# Mutations in a minibinder against aminodeoxychorismate/anthranilate synthase component II

The target is aminodeoxychorismate/anthranilate synthase component II from Bacteroidota.

Target sequence: MLLILDNYDSFTYNLYDYFVQCGAEVQVVRNDNLNLETVLATYQGIVISPGPGEPKDAGCTMQVIERFHKQLPIIGVCLGMQAIGQFFGATLTRAKFPMHGKTSTIDYEDHHPFFSGIQHPLHVCRYHSLILTDLDDTPLDVIARSEDEEVMALAHITLPIWAVQFHPEAILTSQGKILISNWLTHHNLSQNNIV

Starting binder sequence: LREEVHELVKEIERSILREHMDFFRDEFGDAVFDFFAEGEDEEAKRIKEGRKIYIRTFKLIRKFFREIYRELDEFFDELEQ

A model of the two together, with the target as the first chain:
């Protein structure tokens, strides 16, 4: 079973629905209602949802990453990517042009497992005013960028931790389910949870 | 044939990255893969420096293979014309 850590995002159940459609069993728990002591016994992976504000104000989000980054697969979406980035030493700063419901074309690493089966062009929907920078000395590899060179996806160099700045659960991100399925498949998270 | 060559190159990349990881594990112990600073003694400083080198050389190897994949795709695209 997977944890979706809900950061009070209006569309958390769209994300939930996509994970279920990809064959995952998931439980949604808000960032102020999680019992950290039961996570390893209950969940095989963690999804960190979008949300308002900054990662430092997103309930137990930073504690979840600190506590479980060595034990469980993690995928972060929007605020979730920002939280993962900050945890590993990246800088969170304001974007020059905030995005509110606009699409971008993404330049991605074609042969990375996260993008298996993705067709060019990759169009994604973005809802963010913050971006990550200063990643060169972090253990996070940049695997996708926007046309303006903003970081759009990350993979940890050795741990099963992936993240996206955009919204794979948005209708305008037409290939978003493929990305979710690739994370589940690459980390063996769907085989034991599919009937 | 294109897919078979790509899979061979992916296997080579995985093998090199495994050997790279094994080298740093042998030189510094498993602590080199703990991406948080701990301690200020001389051993902790040595491991921290080793970790920086591991991260940068890992990313360099990845950059090298990204260029190989791009050139393979160009080569096979030309062949299919």
């Amino acid at each position: 079973m997977l944890l979706i850590l809900d950061n009070y995002d209006s569309f958390t159940y769209n994300l939930y629905d996509y994970f279920v459609q990809c064959g995952a069993e998931v439980q949604v728990v808000r960032n102020d209602n999680l019992n950290l002591e039961t996570v390893l016994a209950t969940y095989q992976g963690i999804v960190i949802s979008p949300g308002p504000g900054e990662p430092k104000d997103a309930g137990c989000t930073m504690q979840v990453i600190e506590r479980f980054h060595k034990q469980l697969p993690i995928i972060g979406v929007c605020l979730g990517m920002q939280a993962i980035g900050q945890f590993f030493g990246a800088t969170l700063t304001r974007a020059k042009f905030p995005m509110h419901g606009k699409t971008s074309t993404i330049d991605y690493e074609d042969h990375h497992p996260f993008f298996s089966g993705i067709q060019h062009p990759l169009h994604v929907c973005r809802y963010h005013s913050l971006i990550l920078t200063d990643l060169d000395d972090t253990p996070l590899d940049v695997i996708a960028r926007s046309e303006d060179e903003e970081v759009m996806a990350l993979a940890h160099i050795t741990l099963p931790i992936w993240a996206v700045q955009f919204h794979p659960e948005a209708i305008l991100t037409s290939q978003g389910k493929i990305l979710i399925s690739n994370w589940l498949t690459h980390h063996n998270l769907s085989q034991n949870n599919i009937v | 044939l294109r897919e078979e060559v790509h899979e061979l190159v992916k296997e080579i990349e995985r093998s090199i990255l495994r050997e790279h990881m094994d080298f740093f594990r042998d030189e510094f112990g498993d602590a080199v893969f703990d991406f948080f600073a701990e301690g200020e003694d001389e051993e902790a400083k040595r491991i921290k420096e080793g970790r920086k080198i591991y991260i940068r050389t890992f990313k360099l190897i990845r950059k090298f293979f990204r260029e190989i994949y791009r050139e393979l795709d160009e080569f096979f695209d030309e062949l299919e014309q």

All structures and binding outcomes described here are computational predictions, and none comes from an experiment.

## F35I, K59R and Y69F

With F35I, K59R and Y69F, the binder is predicted to hold the target far less firmly. Originally, binder K59 hydrogen-bonds to the target backbone at L135, D136, T138 and L140, binder F35 rests against target P139, H156 and I157, and binder Y69 meets target H111. The mutant cannot be placed reliably, so the responsible change is unclear. The starting design remains the running best, which serves as the parent of each mutant until one improves on it.

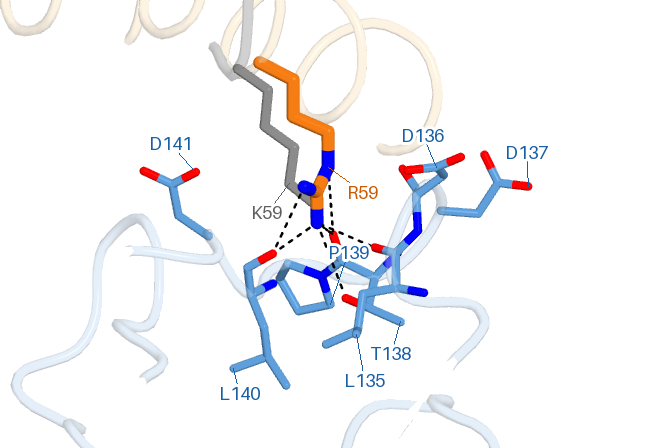
K59R beside target residues L135 to D141, with the old side chain gray, the new one orange and the target's residues blue. Only one of the repeated predictions is pictured each time, with dashes for its possible hydrogen bonds; the text follows the consensus of the predictions, so the two can differ.

## R62K and R66H

The predicted effect of R62K and R66H on binding, judged against the running best, is a reduction. Both binder arginines form salt bridges with target E109 and D141. The lysine only grazes D141 and the histidine simply rests against E109, suggesting that this acidic patch suits arginine's long reach and broad charged group.

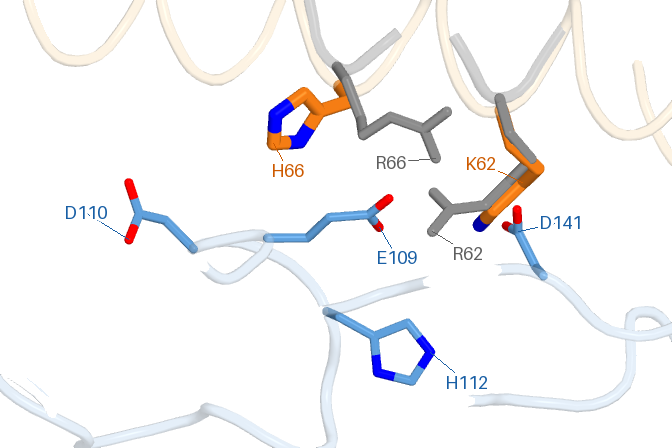
R62K and R66H with target E109, D110, H112 and D141.

## I55F, R56Y and R62Y

What I55F, R56Y and R62Y produce is much weaker predicted binding. In the running best, the isoleucine fits against target T138 and P139, while the arginines pair with target D137, E109 and D141. No dependable pose emerges for the mutant, perhaps because bulky, neutral rings cannot fill these roles.

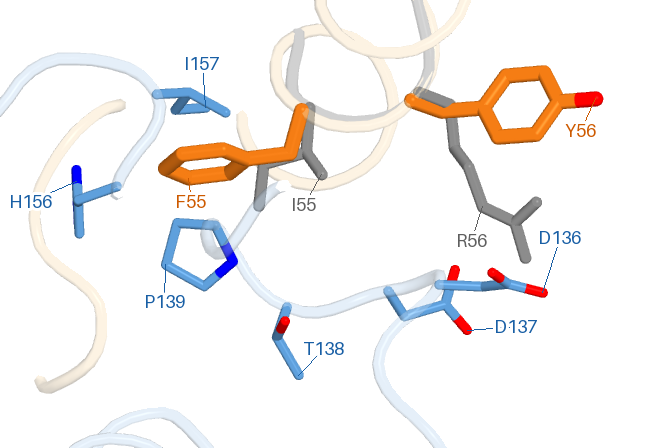
I55F and R56Y laid onto the earlier design's pose, near target D136 to P139, H156 and I157.

## H6I and E71S

Our model estimates that H6I and E71S boost binding, and this mutant becomes the running best. Isoleucine lies against target H111, as histidine did, while binder position 71 makes no lasting contact in either form. Binder K10 gains a hydrogen bond to the H111 backbone, and binder D73 now packs against the same residue. A closer fit around H111 is plausible, although neither mutation is tested alone.

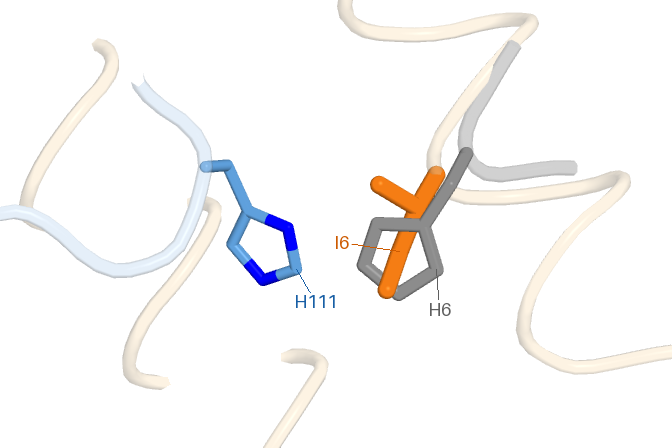
H6I beside target H111.

## D34Y, F58W and D73K

Against the target, the D34Y, F58W and D73K mutant is predicted to perform worse than the running best. Binder Y34 touches target K70 without the former salt bridge, and binder K73 gives up the aspartate's hydrogen bond to target H111. The tryptophan reaches target D141 as well as I157, but extra packing apparently fails to replace the polar contacts.

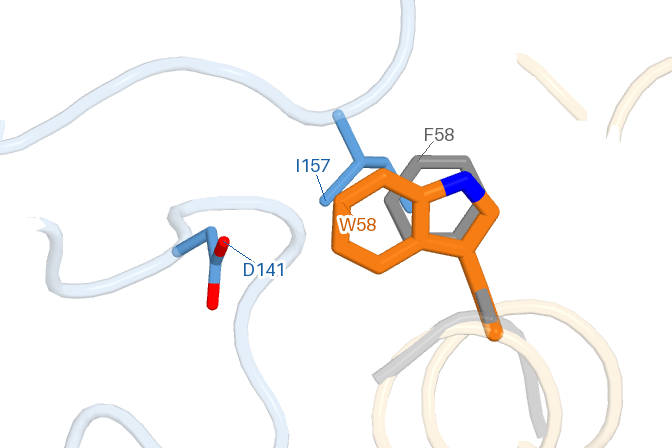
F58W with target D141 and I157.

## I6Q, K10R and R62Y

With I6Q, K10R and R62Y, the modelled binder holds the target far less firmly. Binder positions 6 and 10 both release target H111, and the tyrosine forfeits the salt bridges to target E109 and D141. Binder M21 and Y54 also lose their packing, so the damage seems to spread across the interface.

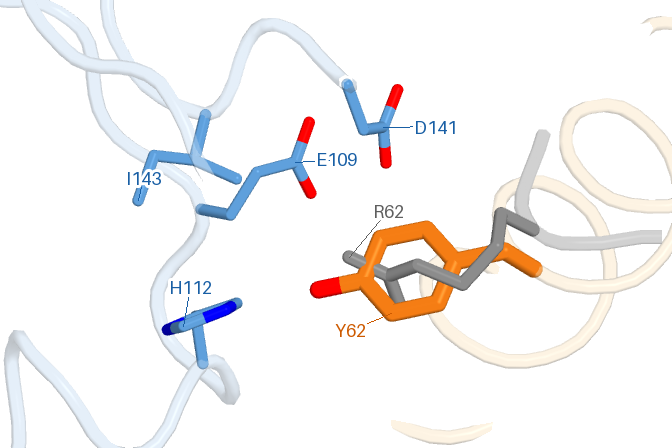
R62Y among target E109, H112, D141 and I143.

## F35H, Y54K and R66E

The computed effect of F35H, Y54K and R66E is a reduction in binding relative to the running best. The original rings together cover target P139, H156, I157 and T158, where their more polar replacements find no stable hold. Binder E66 loses the salt bridges to target E109 and D141 and probably repels them, which may contribute to an accompanying shift in pose.

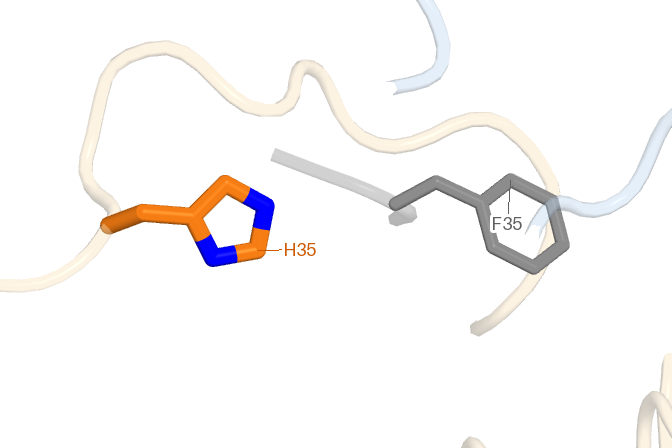
F35H with the old binder laid onto the new pose, and no target residue near enough to draw.

## S15A, F36N, D41G and I53E

What S15A, F36N, D41G and I53E produce is tighter predicted binding, and all four enter the running best. Of these positions, only 36 consistently touches the target. Its phenylalanine lay against target F87 and F88, whereas asparagine keeps the F87 contact and hydrogen-bonds to that residue's backbone. This bond may help, but the other mutations could also contribute. The gain comes despite binder R56 losing its contacts with target D136 and D137.

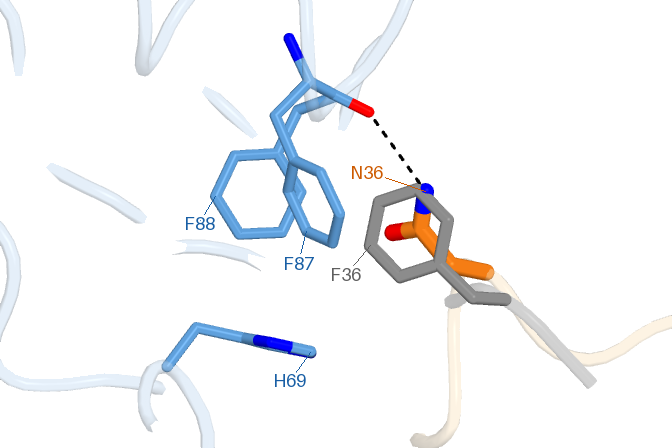
F36N with target H69, F87 and F88.

## N36R, I55M, R66H and Y69R

The N36R, I55M, R66H and Y69R mutant is predicted to perform far worse than the running best. Binder positions 36, 55 and 69 keep their partners, and the methionine also reaches target I157. The clearest loss is at binder position 66, where histidine lacks arginine's salt bridges to target E109 and D141 and its hydrogen bond to the target V142 backbone.

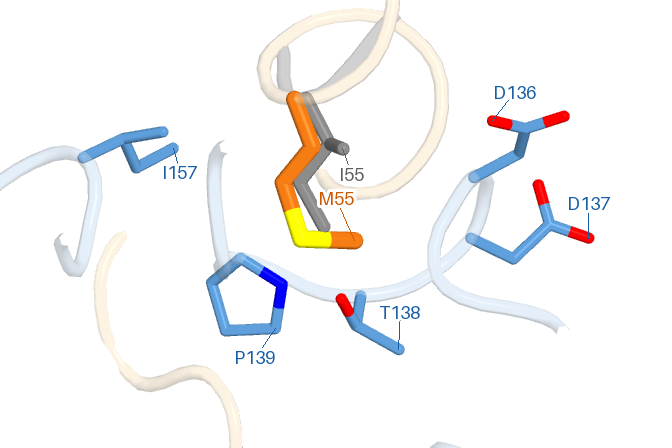
I55M with target D136 to P139 and I157.

## K59R and R66Y

Our model estimates that K59R and R66Y greatly diminish binding, leaving no trustworthy pose. Tyrosine removes a positive charge facing target E109 and D141. Arginine preserves the charge at binder position 59, but its flat guanidinium may fit poorly where lysine's compact ammonium bonds to the target backbone.

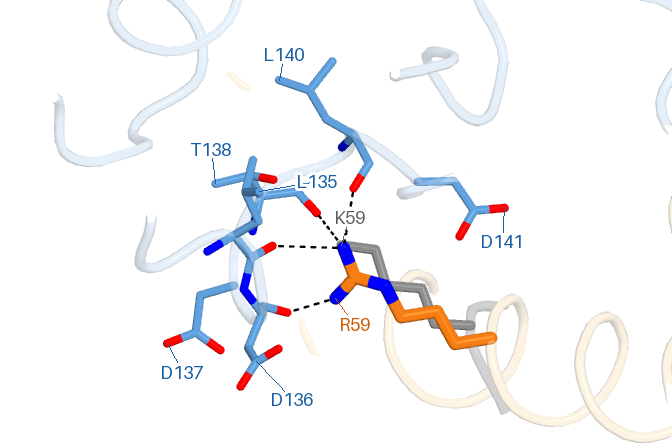
K59R with target L135 to T138, L140 and D141.

## N36A and D73Y

With N36A and D73Y, the binder is expected to hold the target less firmly. Alanine still touches target F87 but has no side-chain group to bond with its backbone. Tyrosine trades the hydrogen bond to target H111 for packing against target D110, and binder I6 also leaves H111. These losses seem to outweigh any relief from removing a negative charge near D110.

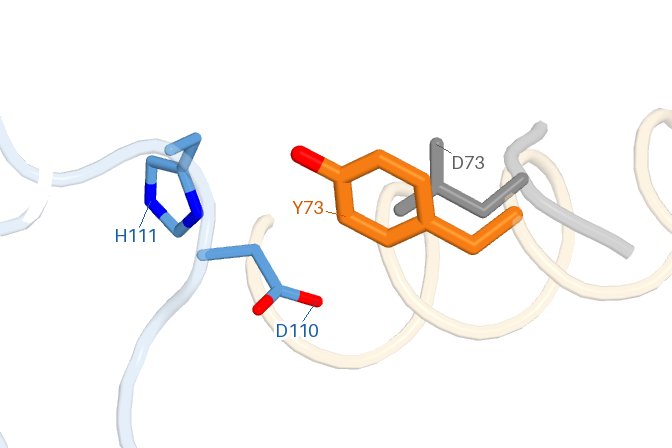
D73Y beside target D110 and H111.

## H20N, Y54F and F58Y

The predicted effect of H20N, Y54F and F58Y on binding is an improvement, making this mutant the running best. Binder Y58 preserves the packing against target I157 and adds a hydrogen bond to its backbone. Binder F54 covers target I157 and T158 as tyrosine did, and binder position 20 still has no regular partner. The new bond is the likeliest explanation, though no mutant isolates it.

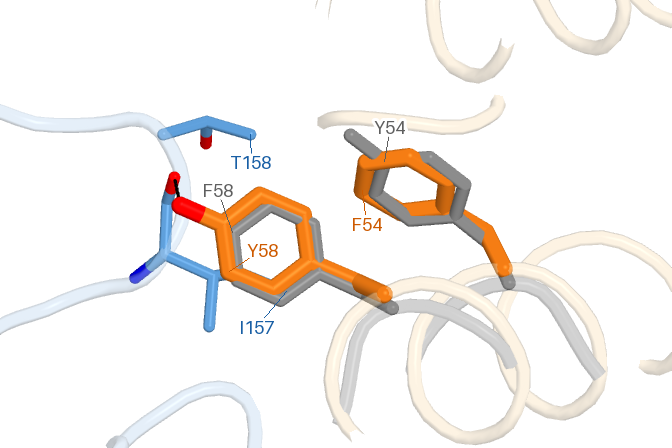
Y54F and F58Y with target I157 and T158.

## F33L and F54P

What F33L and F54P produce is much weaker computed binding. Leucine loses only a glancing contact with target T158, but proline abandons the packing against target I157 and T158 and may distort the binder's second helix. Binder M21 and N36 also disengage, consistent with a wider disturbance.

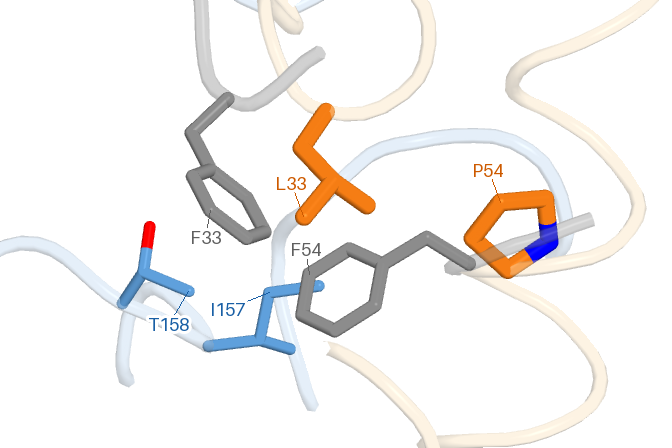
F54P and F33L with target I157 and T158.

## K59F and R66Y

Our model estimates that K59F and R66Y sharply diminish binding. The mutant's placement is uncertain, so any explanation rests on chemistry: the phenylalanine side chain cannot donate lysine's hydrogen bonds to the target backbone, and tyrosine cannot form salt bridges with target E109 and D141.

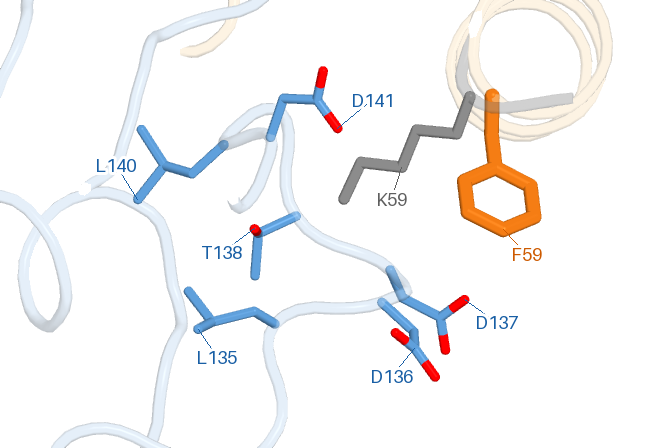
K59F laid onto the earlier design's pose, with target L135 to T138, L140 and D141.

## Y69T and D73Y

Against the target, the Y69T and D73Y mutant is predicted to fare far worse than the running best. Threonine still touches target H111, but the new tyrosine meets target D110 instead of bonding to H111. Binder I6 loses its H111 contact and binder K10 its backbone hydrogen bond, suggesting that the residues around this histidine support one another.

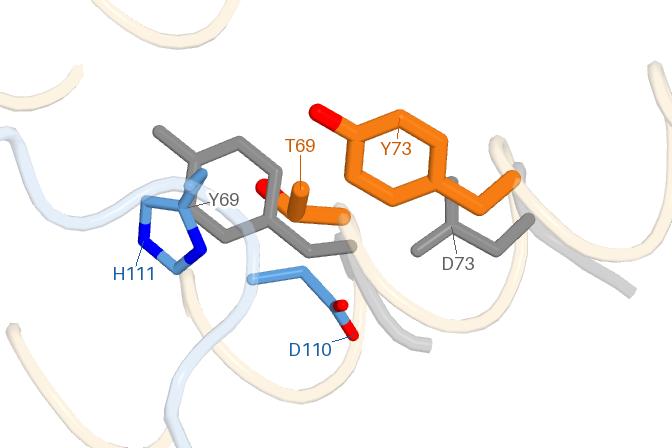
D73Y and Y69T with target D110 and H111.

## K10Y, F35M and K59I

With K10Y, F35M and K59I, the binder is predicted to hold the target far less firmly, and its position cannot be assigned reliably. Both replaced lysines bonded to the target backbone, and the phenylalanine covered target P139, H156 and I157. Disturbing these separate anchors together probably accounts for the size of the loss.

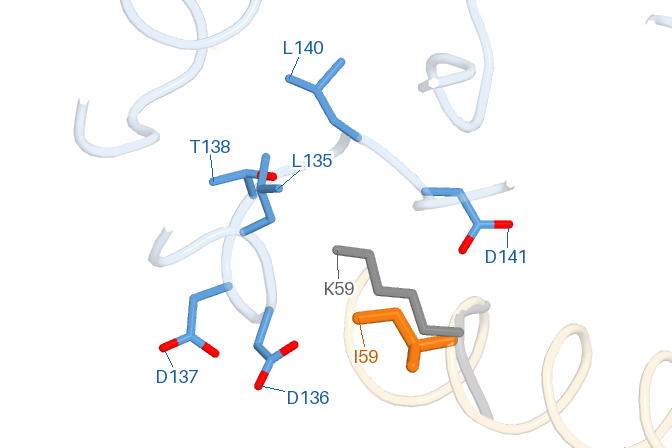
K59I laid onto the earlier design's pose, with target L135 to T138, L140 and D141.

## I6Y, K59H and R66S

The modelled effect of I6Y, K59H and R66S on binding is a large reduction. Of lysine's bonds to the target backbone, histidine retains only that to T138, and serine appears too short to reach target E109 or D141. Tyrosine maintains contact with target H111, although binder K10 loses its hydrogen bond there.

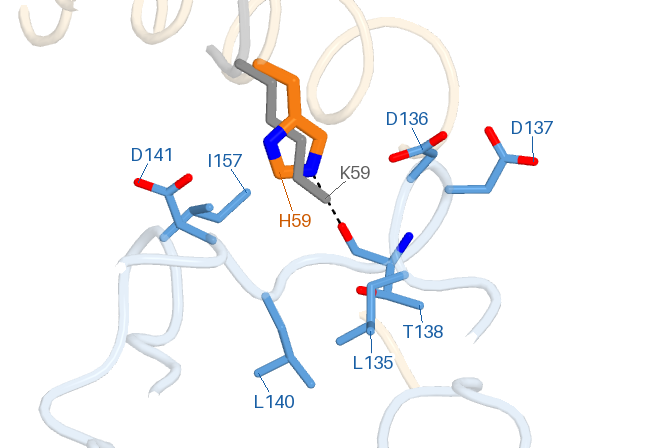
K59H with target L135 to T138, L140, D141 and I157.

## K10S and D34Y

What K10S and D34Y produce is much weaker predicted binding. Serine loses lysine's packing and backbone hydrogen bond at target H111, while tyrosine touches target K70 without pairing with its charge. Binder N36 also loses its bond to target F87, which may reflect a rearranged binder loop.

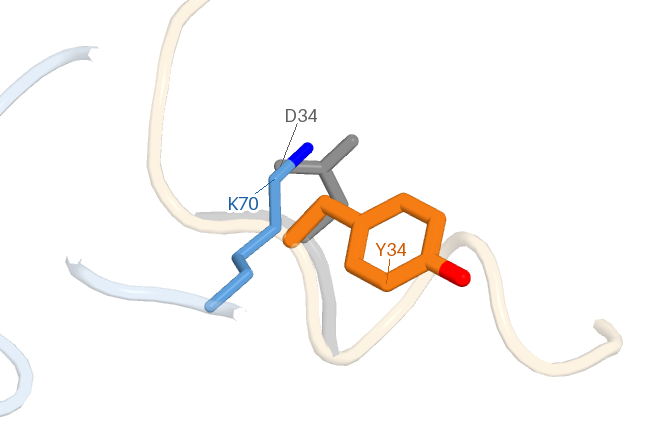
D34Y beside target K70.

## The final design and the target's preferences

The best design overall carries H6I, S15A, H20N, F36N, D41G, I53E, Y54F, F58Y and E71S. It is predicted to bind far better than the starting design, and its interface is modelled with confidence.

Final binder sequence: LREEVIELVKEIERAILRENMDFFRDEFGDAVFDFNAEGEGEEAKRIKEGRKEFIRTYKLIRKFFREIYRSLDEFFDELEQ

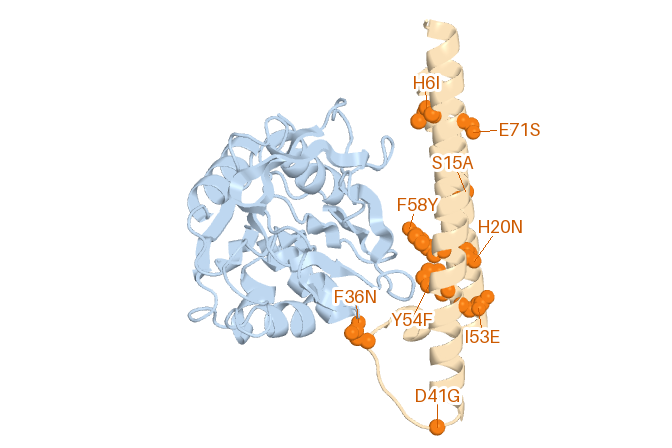
The final complex, with the target pale blue, the binder pale orange and side chains that differ from the start as orange spheres.

The predictions favor lysine at binder position 59, bonding to the target backbone at L135, D136, T138 and L140, and arginines at 62 and 66, pairing with target E109 and D141. Every mutant altering these positions fares worse, although each carries more than one mutation.

They also favor nonpolar packing from binder M21, F35, F54 and I55 across target T138, P139 and H156 to T158, with binder I6, K10, Y69 and D73 gathered around target H111 and an acidic residue at 34 facing target K70. Each predicted improvement coincides with a new hydrogen bond to the target backbone, from binder K10, N36 or Y58, which suggests value in donors that also preserve packing.

The changes to avoid, on these predictions, are replacing K59 even with arginine, removing or reversing the charges at 62 and 66, placing proline at helical position 54, and exchanging the polar contacts of binder D34 or D73 for aromatic bulk.